Swap by swap: a 63-residue minibinder against Antigen D from Listeria

The target is Antigen D, from Listeria.

Target sequence: MDRQLLKEKQIQLIFQLEQEENRFIRKRLIEELEYFEALGDREKGLLTAEQKLLILTPSEYREYKKTKSDVQISKLIGVSRSSLADWKRKKGLNRKKRQSVQREMIEVLAFHLDKSEEEIGSLPASAIECQYEAFVINESHN
Starting binder: QFFLYEDIKALKDDPEKGLKYVKEQFEILLENGDPDEDDYDDKELYYRIMIRILEKIIEQQKQ

In silico complex, binder last:
Amino acid sequence: MDRQLLKEKQIQLIFQLEQEENRFIRKRLIEELEYFEALGDREKGLLTAEQKLLILTPSEYREYKKTKSDVQISKLIGVSRSSLADWKRKKGLNRKKRQSVQREMIEVLAFHLDKSEEEIGSLPASAIECQYEAFVINESHN
Amino acid sequence: QFFLYEDIKALKDDPEKGLKYVKEQFEILLENGDPDEDDYDDKELYYRIMIRILEKIIEQQKQ
Repeated sequence: MDRQLLKEKQIQLIFQLEQEENRFIRKRLIEELEYFEALGDREKGLLTAEQKLLILTPSEYREYKKTKSDVQISKLIGVSRSSLADWKRKKGLNRKKRQSVQREMIEVLAFHLDKSEEEIGSLPASAIECQYEAFVINESHN
Repeated sequence: QFFLYEDIKALKDDPEKGLKYVKEQFEILLENGDPDEDDYDDKELYYRIMIRILEKIIEQQKQ
């Protein structure tokens, strides 16, 4: 990305952030701003470990993984192994799918209906979705 | 961790603004996302459920 275009995008995001009061949208704007700041710092050779993980893509990780262990990848990119593991979890690349959207729906329903996760999880996916939607909408009125 | 529930709570006070924003983010995923990535289907489901819930909240506020 051209350096001038990068600056223009950062200015646009700062302007949007100054006008935005919603915490969800603000959080997303801050994440986007941090991404573009990391891209700019990469050209200067000044990346922190956090910035290196911000710009690392799942596709790049998979290419490395074809020939390297996670220990080797963490050393190659200059981050701790624990930081890489946390990054993998945030990108959904760990072996356990512990933060899937479907699993959240099951856990929320089980907790609020006082039922087991096995009981909720035995329902068809469409039934889980319907019950989750009904629950969330009912809570939005109260 | 209940990220769907918390995100909806953050948007429920102005659900029309939230819906517009979430639809824009969903379009970005559809245009620029890689369907072969492990979390693509999960993100697609996330946005689809968010949109459906926000649409129903908006519809109910008009009644």

All structures and binding outcomes here come out of a computer model; none has been measured at the bench.

Introduced into the starting binder, which serves as the first baseline, I8S, Y47E and K56Y together produce a predicted loss in binding. I8 is on the binder's helix 1 and packs against the target's V136. Y47 and K56 are on helix 3: Y47 only grazes the target's R28, while K56 forms a salt bridge with E133 and lies against I137. The model finds no clear placement for this candidate, so its new contacts can't be read. One likely contributor is S8, which is too small and polar to replace isoleucine's greasy contact with V136. The baseline stays as it was.

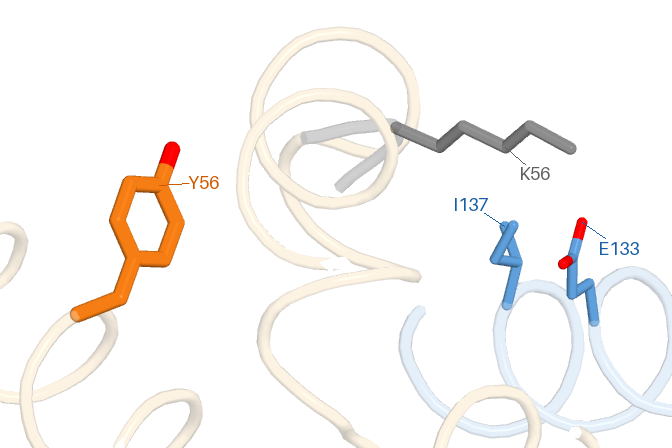
Close-up of K56Y laid onto the earlier pose, with the old side chain gray, the new one orange and the target's E133 and I137 blue. Each close-up shows one of several predicted models, with close polar atoms joined by dashes; the text goes by what most predictions agree on, which may be fewer bonds.

Next, binding is evaluated for F2R plus D42V, a pair predicted to hurt binding. F2, in the loop at the start of the binder, packs against the target's E104, E107 and V108. D42, on helix 3, packs against S100 and V101, and its side chain hydrogen-bonds to the backbone of V101. The candidate has no reliable pose, but valine can't form a side-chain hydrogen bond, so that part of D42's job is probably lost. How much F2R adds to the damage is unknown. The baseline is unchanged.

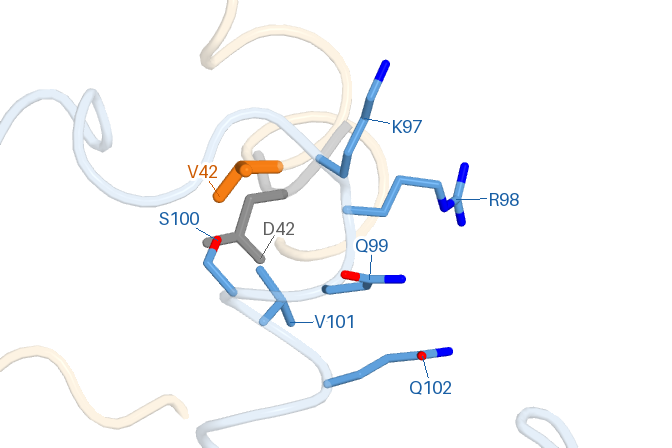
Close-up of D42V, with the target's K97, R98, Q99, S100, V101 and Q102 drawn.

Effect of F3H and K56G on target engagement: greatly improved relative to the baseline, by prediction. F3, in the first loop, makes a backbone hydrogen bond to the target's E104, and H3 merely sits near that residue. On helix 3, G56 gives up lysine's salt bridge with E133 and keeps only a marginal touch on I137. The gains are elsewhere: L4 now packs on M105, while Y5 packs on V108 and hydrogen-bonds to E139. The better seating of L4 and Y5 may be what helps, but the contacts don't show which swap causes it. This candidate becomes the new baseline.

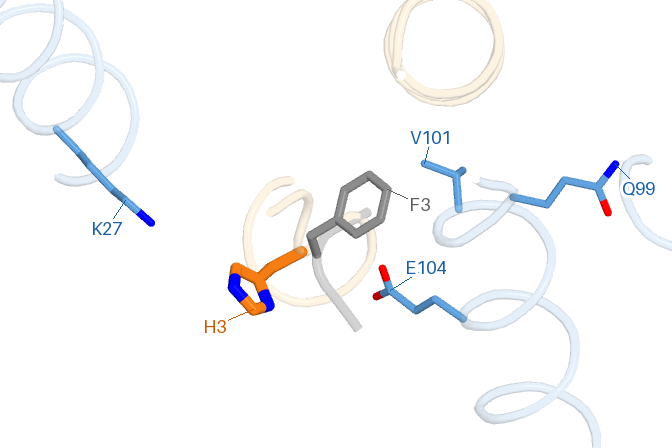
Close-up of F3H, with the target's K27, Q99, V101 and E104 drawn.

Introduced into the new baseline, A10R and Y46K produce no real net change in predicted binding. A10, on helix 1, loses its backbone hydrogen bond to the target's N22, and R10 finds no steady partner. Y46, on helix 3, hydrogen-bonds to R28, whereas K46 packs on V101 instead. That fits simple charge: lysine and R28 are both positive. The binder also shifts, and D7 loses its packing on F24 and its salt bridge with R28, while L11 loses F24. The baseline isn't replaced.

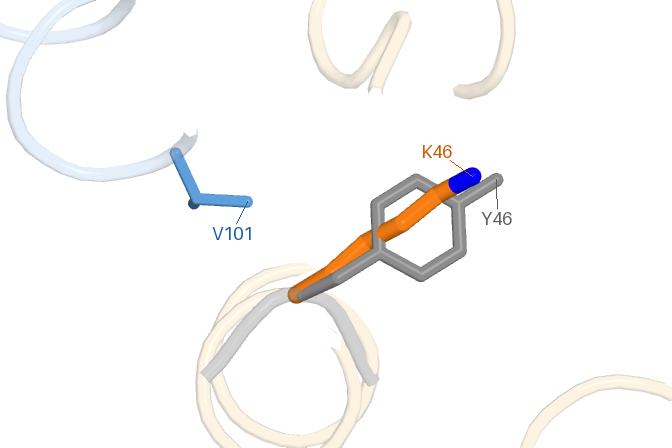
Close-up of Y46K, with the old binder laid onto the new pose and the target's V101 drawn.

Binding is then evaluated for F2E with Y5V, which is predicted to hurt binding badly. F2 packs on the target's V101, and E2 only comes near R28 and E104. Y5, on helix 1, packs on V108, V136 and E139, hydrogen-bonds to E139, and makes backbone hydrogen bonds to E104 and Y132. V5 keeps only the backbone bond to E104. Valine has neither the ring nor the hydroxyl, which probably accounts for much of what disappears at that position. L4 trades M105 for V101, and I53 loses I137. The baseline holds.

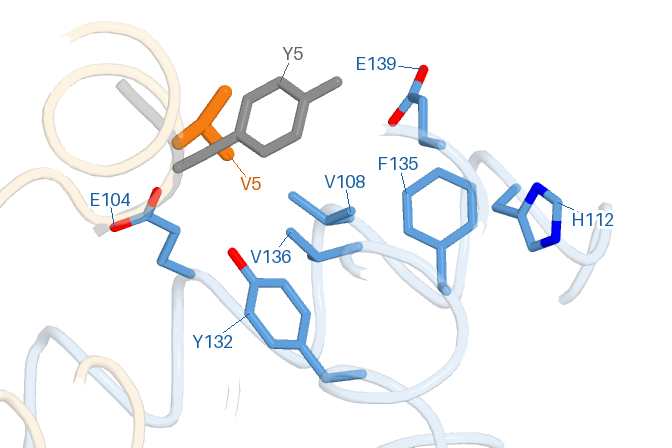
Close-up of Y5V, with the target's E104, V108, H112, Y132, F135, V136 and E139 drawn.

Effect of I49R and G56K on target engagement: far below the baseline, as modelled. I49, on helix 3, packs among the target's M105, E129, Y132 and E133. G56, further along the same helix, hardly meets I137, and G56K simply restores the starting lysine. The candidate has no dependable pose. A long, charged arginine is probably a poor stand-in for isoleucine beside M105 and Y132, even with acidic residues nearby, though the two swaps can't be separated. The baseline stays.

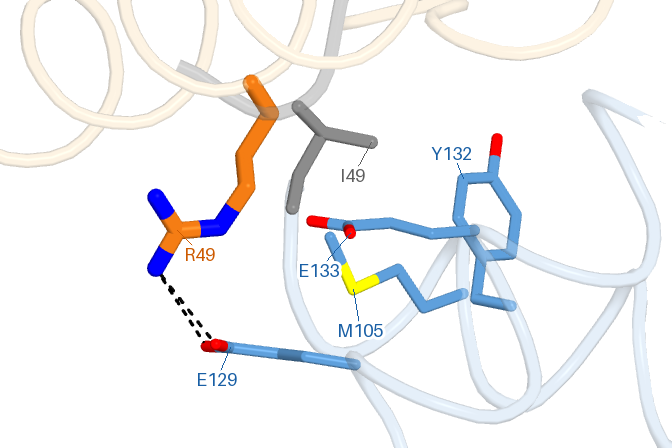
Close-up of I49R, with the target's M105, E129, Y132 and E133 drawn.

Introduced into the baseline, K17A and Q61R leave predicted binding about where it was. K17, on helix 2, has a salt bridge with the target's E20 and packs on I25; the short A17 only brushes I25. Q61, near the end of helix 3, has no steady contact, but the side chain of R61 hydrogen-bonds to the backbone of S140. The loss at one end and the gain at the other may roughly cancel. The baseline is kept.

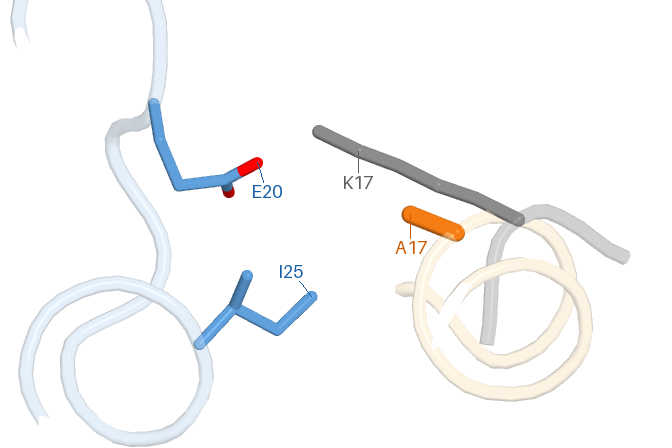
Close-up of K17A, with the target's E20 and I25 drawn.

Now binding is evaluated for Q1G, E37D and Q61R, a trio predicted neither to help nor to hurt. Q1, at the binder's first position, has no steady contact, while G1 makes a backbone hydrogen bond to the target's R28. E37, in the loop before helix 3, packs on P58, and D37 hydrogen-bonds to S59 instead. R61 again reaches the backbone of S140. Those look like gains on paper, and the contacts don't explain why the prediction stays flat. The baseline remains.

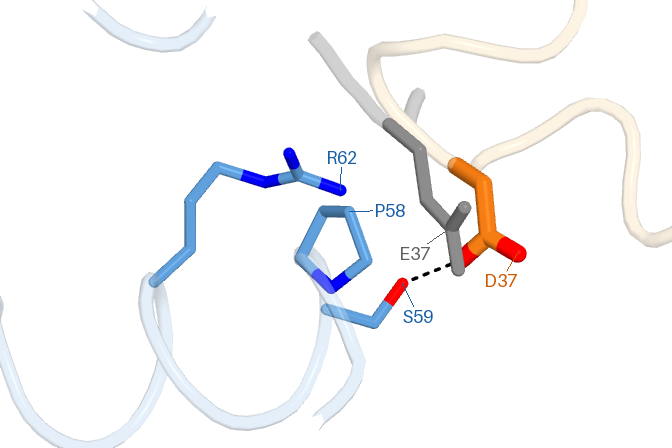
Close-up of E37D, with the target's P58, S59 and R62 drawn.

Effect of D38E, I49W and Q60Y on target engagement: much reduced relative to the baseline, by prediction. In the loop before helix 3, D38 packs on the target's R98 and E38 moves to L93. On helix 3, W49 keeps M105, E129 and E133 but loses Y132, while Y60 still packs on I137 and H141. Y5 gains a hydrogen bond to H112 and packing on F135, and K12 gains S140. Against that, F2 loses V101, L4 loses M105, and D42 loses its bond to the V101 backbone. Tryptophan's bulk may be pushing neighbours out of place, but three swaps are in play. The baseline doesn't move.

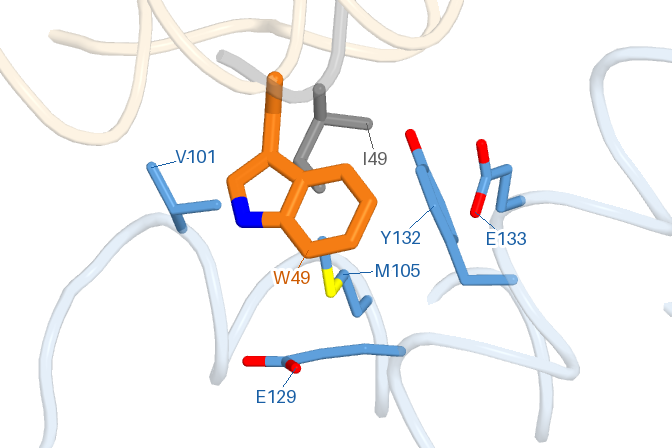
Close-up of I49W, with the target's V101, M105, E129, Y132 and E133 drawn.

Introduced into the baseline, E6W, E37R and D42L produce a large predicted loss in binding. E6, on helix 1, has no steady partner, and E37 packs on the target's P58. D42 is far busier: it packs along R98, Q99, S100 and V101, and its side chain hydrogen-bonds to S100 and to the backbone of S100 and V101. No trustworthy pose emerges for the candidate. Leucine can't make those hydrogen bonds, which is a plausible part of the loss. The baseline carries on.

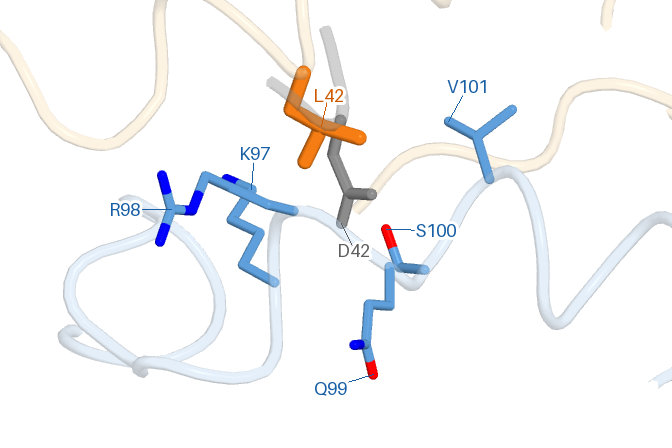
Close-up of D42L, with the target's K97, R98, Q99, S100 and V101 drawn.

Binding is evaluated next for K17E, P35I and I49L, which together are predicted to hurt binding badly. E17 has no steady contact where K17 paired with the target's E20, and two negative charges there would tend to repel. Position 35, in the loop before helix 3, has no steady contact before or after. L49 keeps M105, E129 and E133 but loses Y132. K12 gains S140, while L4 loses M105, L11 loses I25 and L45 loses Q102. The share due to each swap is unresolved, and the baseline stands.

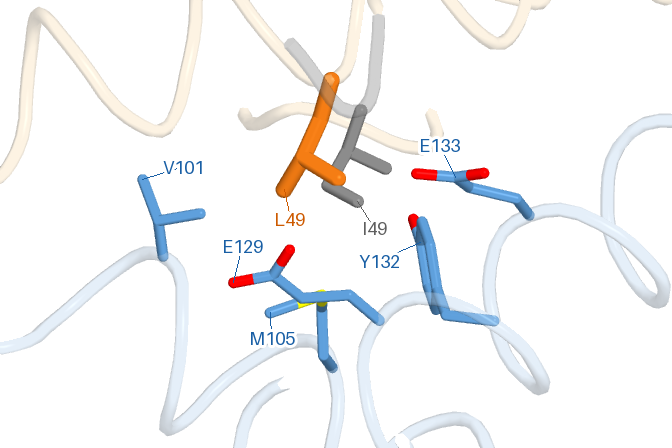
Close-up of I49L, with the target's V101, M105, E129, Y132 and E133 drawn.

Effect of F2V and V22F on target engagement: reduced relative to the baseline, as predicted. V2 still packs on the target's V101 and adds S100. Position 22, on helix 2, has no steady target contact with either residue. The losses are elsewhere: A10's backbone hydrogen bond to N22, L11's packing on I25 and Y21's on F24. The larger F22 might disturb its own surroundings, but the contacts don't settle it. The baseline is retained.

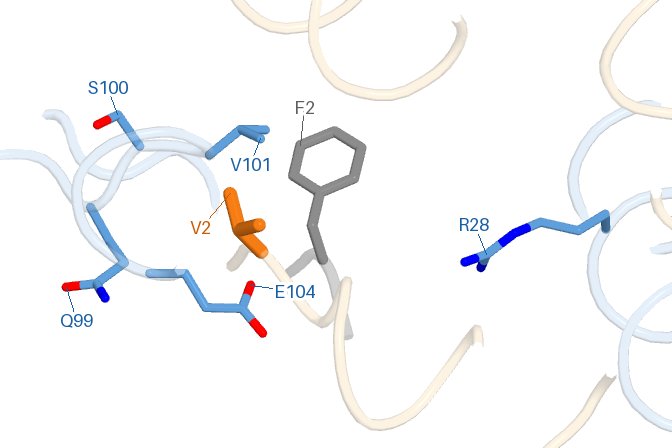
Close-up of F2V, with the target's R28, Q99, S100, V101 and E104 drawn.

Introduced into the baseline, E6A, A10R and E37D produce a predicted gain in binding. This one is puzzling. Position 6 has no steady contact before or after, R10 gives up A10's backbone bond to the target's N22, and D37 drops E37's packing on P58. The binder shifts, with D7 losing F24 and its salt bridge to R28, and L11 losing F24. Nothing in the listed contacts explains the improvement, so no single swap earns the credit. All three are carried forward in the new baseline.

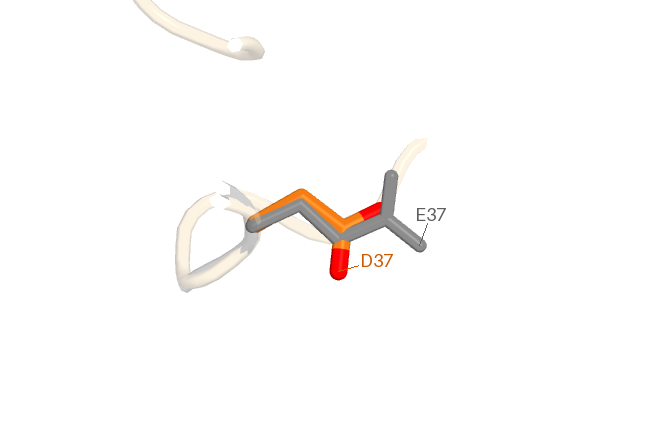
Close-up of E37D, with the old binder laid onto the new pose and no target residue near enough to be drawn.

Binding is evaluated for D42Q and I53E, a pair predicted to hurt binding severely. D42 still has its packing and hydrogen bonds along the target's R98 to V101 stretch. I53, on helix 3, packs on Y132, E133 and V136. The candidate lacks a clear pose. Glutamic acid at 53 would put a negative charge beside E133, so repulsion is a reasonable suspect, though D42Q may contribute too. The baseline stays put.

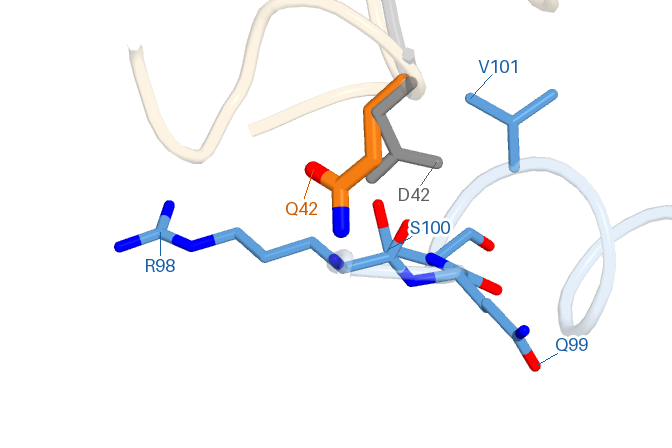
Close-up of D42Q laid onto the earlier pose, with the target's R98, Q99, S100 and V101 drawn.

Effect of K9H and L45F on target engagement: reduced relative to the baseline, by prediction. On helix 1, H9 grazes the target's E139 just as K9 does. On helix 3, F45 keeps V101, M105 and E129 but loses Q102. Y5 gains a hydrogen bond to H112, while D38 loses R98, D42 loses Q99 and R48 loses its salt bridge with E129. The larger ring at 45 may crowd its neighbours. The baseline survives.

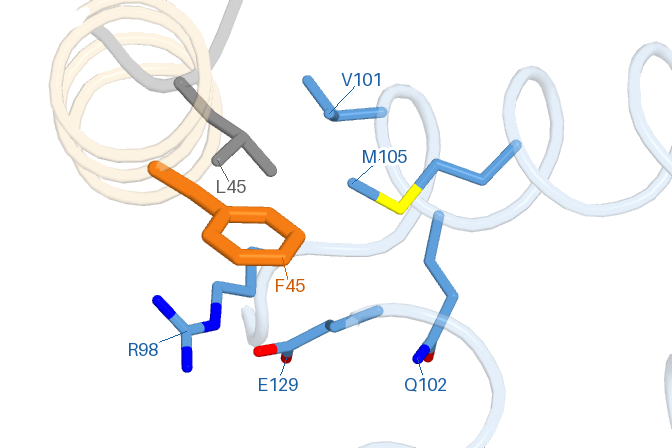
Close-up of L45F, with the target's R98, V101, Q102, M105 and E129 drawn.

Introduced into the baseline, K9Q and Q60N produce a predicted gain in binding. K9 only grazes the target's E139, but Q9 packs on I25. At the far end of helix 3, Q60 packs on I137 and N60 on H141. H3 also gains a hydrogen bond to E31, and both Y5 and A6 now pack on I25. An uncharged glutamine probably sits more easily beside I25 than lysine does, but Q60N came along too. This candidate is the new baseline.

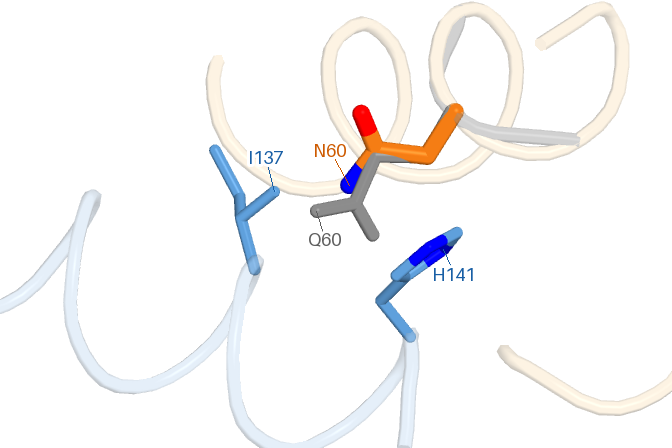
Close-up of Q60N, with the old binder laid onto the new pose and the target's I137 and H141 drawn.

Binding is evaluated for Q1G, K12I and N60Q, which are predicted to hurt binding badly as a set. Q1 is only loosely near the target's K27 and E31, K12 is marginal at S140, and N60 packs on H141. N60Q reverts to the earlier residue. The model can't place the candidate clearly, and such modest contacts don't explain so large a drop. The baseline is untouched.

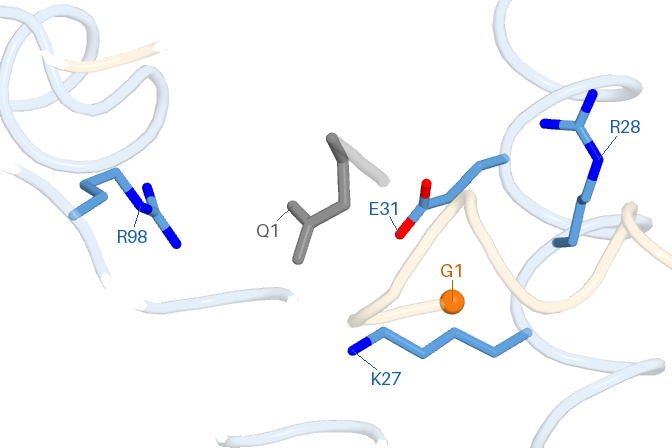
Close-up of Q1G laid onto the earlier pose, with the target's K27, R28, E31 and R98 drawn.

Effect of D38I and R52F on target engagement: far below the baseline, as modelled. D38 packs on the target's G92 and L93, while I38 only nears K97. R52, on helix 3, has salt bridges with E129 and E133; F52 packs on E133 and I137 but has no charge to pair with them, a likely cost. The binder shifts, H3 loses R28 and E31, and Y5 loses I25. The baseline keeps its place.

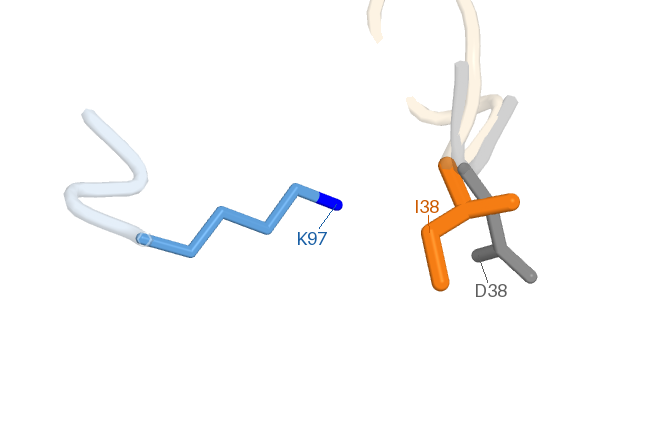
Close-up of D38I, with the old binder laid onto the new pose and the target's K97 drawn.

That leaves the K9Q and Q60N candidate as the overall best, predicted to bind far better than the start. It carries F3H, E6A, K9Q, A10R, E37D, K56G and Q60N.

Final binder: QFHLYADIQRLKDDPEKGLKYVKEQFEILLENGDPDDDDYDDKELYYRIMIRILEGIIENQKQ

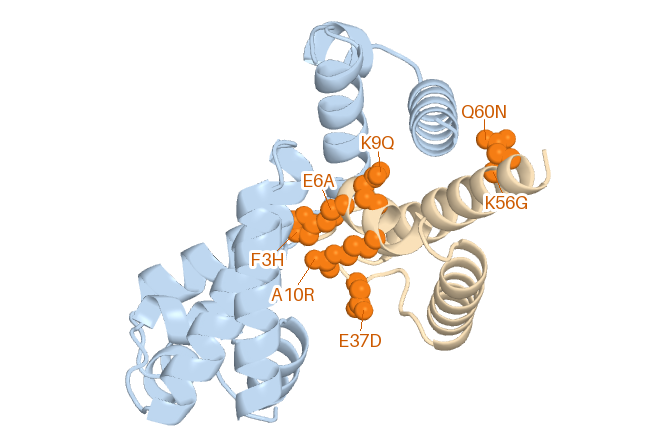
The whole final complex, with the target pale blue, the binder pale orange and the side chains that differ from the start shown as orange spheres.

So what does this target want? The predictions favor a greasy core on helix 3, with I49 and I53 against M105, Y132 and V136, and L45 over V101 and M105. At 49, arginine, tryptophan and leucine all appear in candidates that fall far behind, so isoleucine looks worth keeping, though each had company. On helix 1, keep Y5 for its ring and hydroxyl, with L4 and I8 beside it. Keep phenylalanine at 2: arginine, glutamate and valine there all come with losses.

Around that core, match charge and polarity. R52 and R48 suit the acidic E129 and E133, and a negative charge at 53 looks risky. D42 suits the S100 and V101 backbone; valine, leucine and glutamine there all sit in losing sets. D38 and D41 lie by the loop containing K97, and D41 pairs with it.

Some spots are more forgiving. K17A and Q61R together cost nothing, but K17E, facing E20, belongs to a poor set. Glycine at 56 came with a large gain despite losing a salt bridge, so not every charge pair is worth defending. Histidine at 3 and glutamine at 9 also arrived with gains, but always alongside other swaps, so test them singly before trusting them.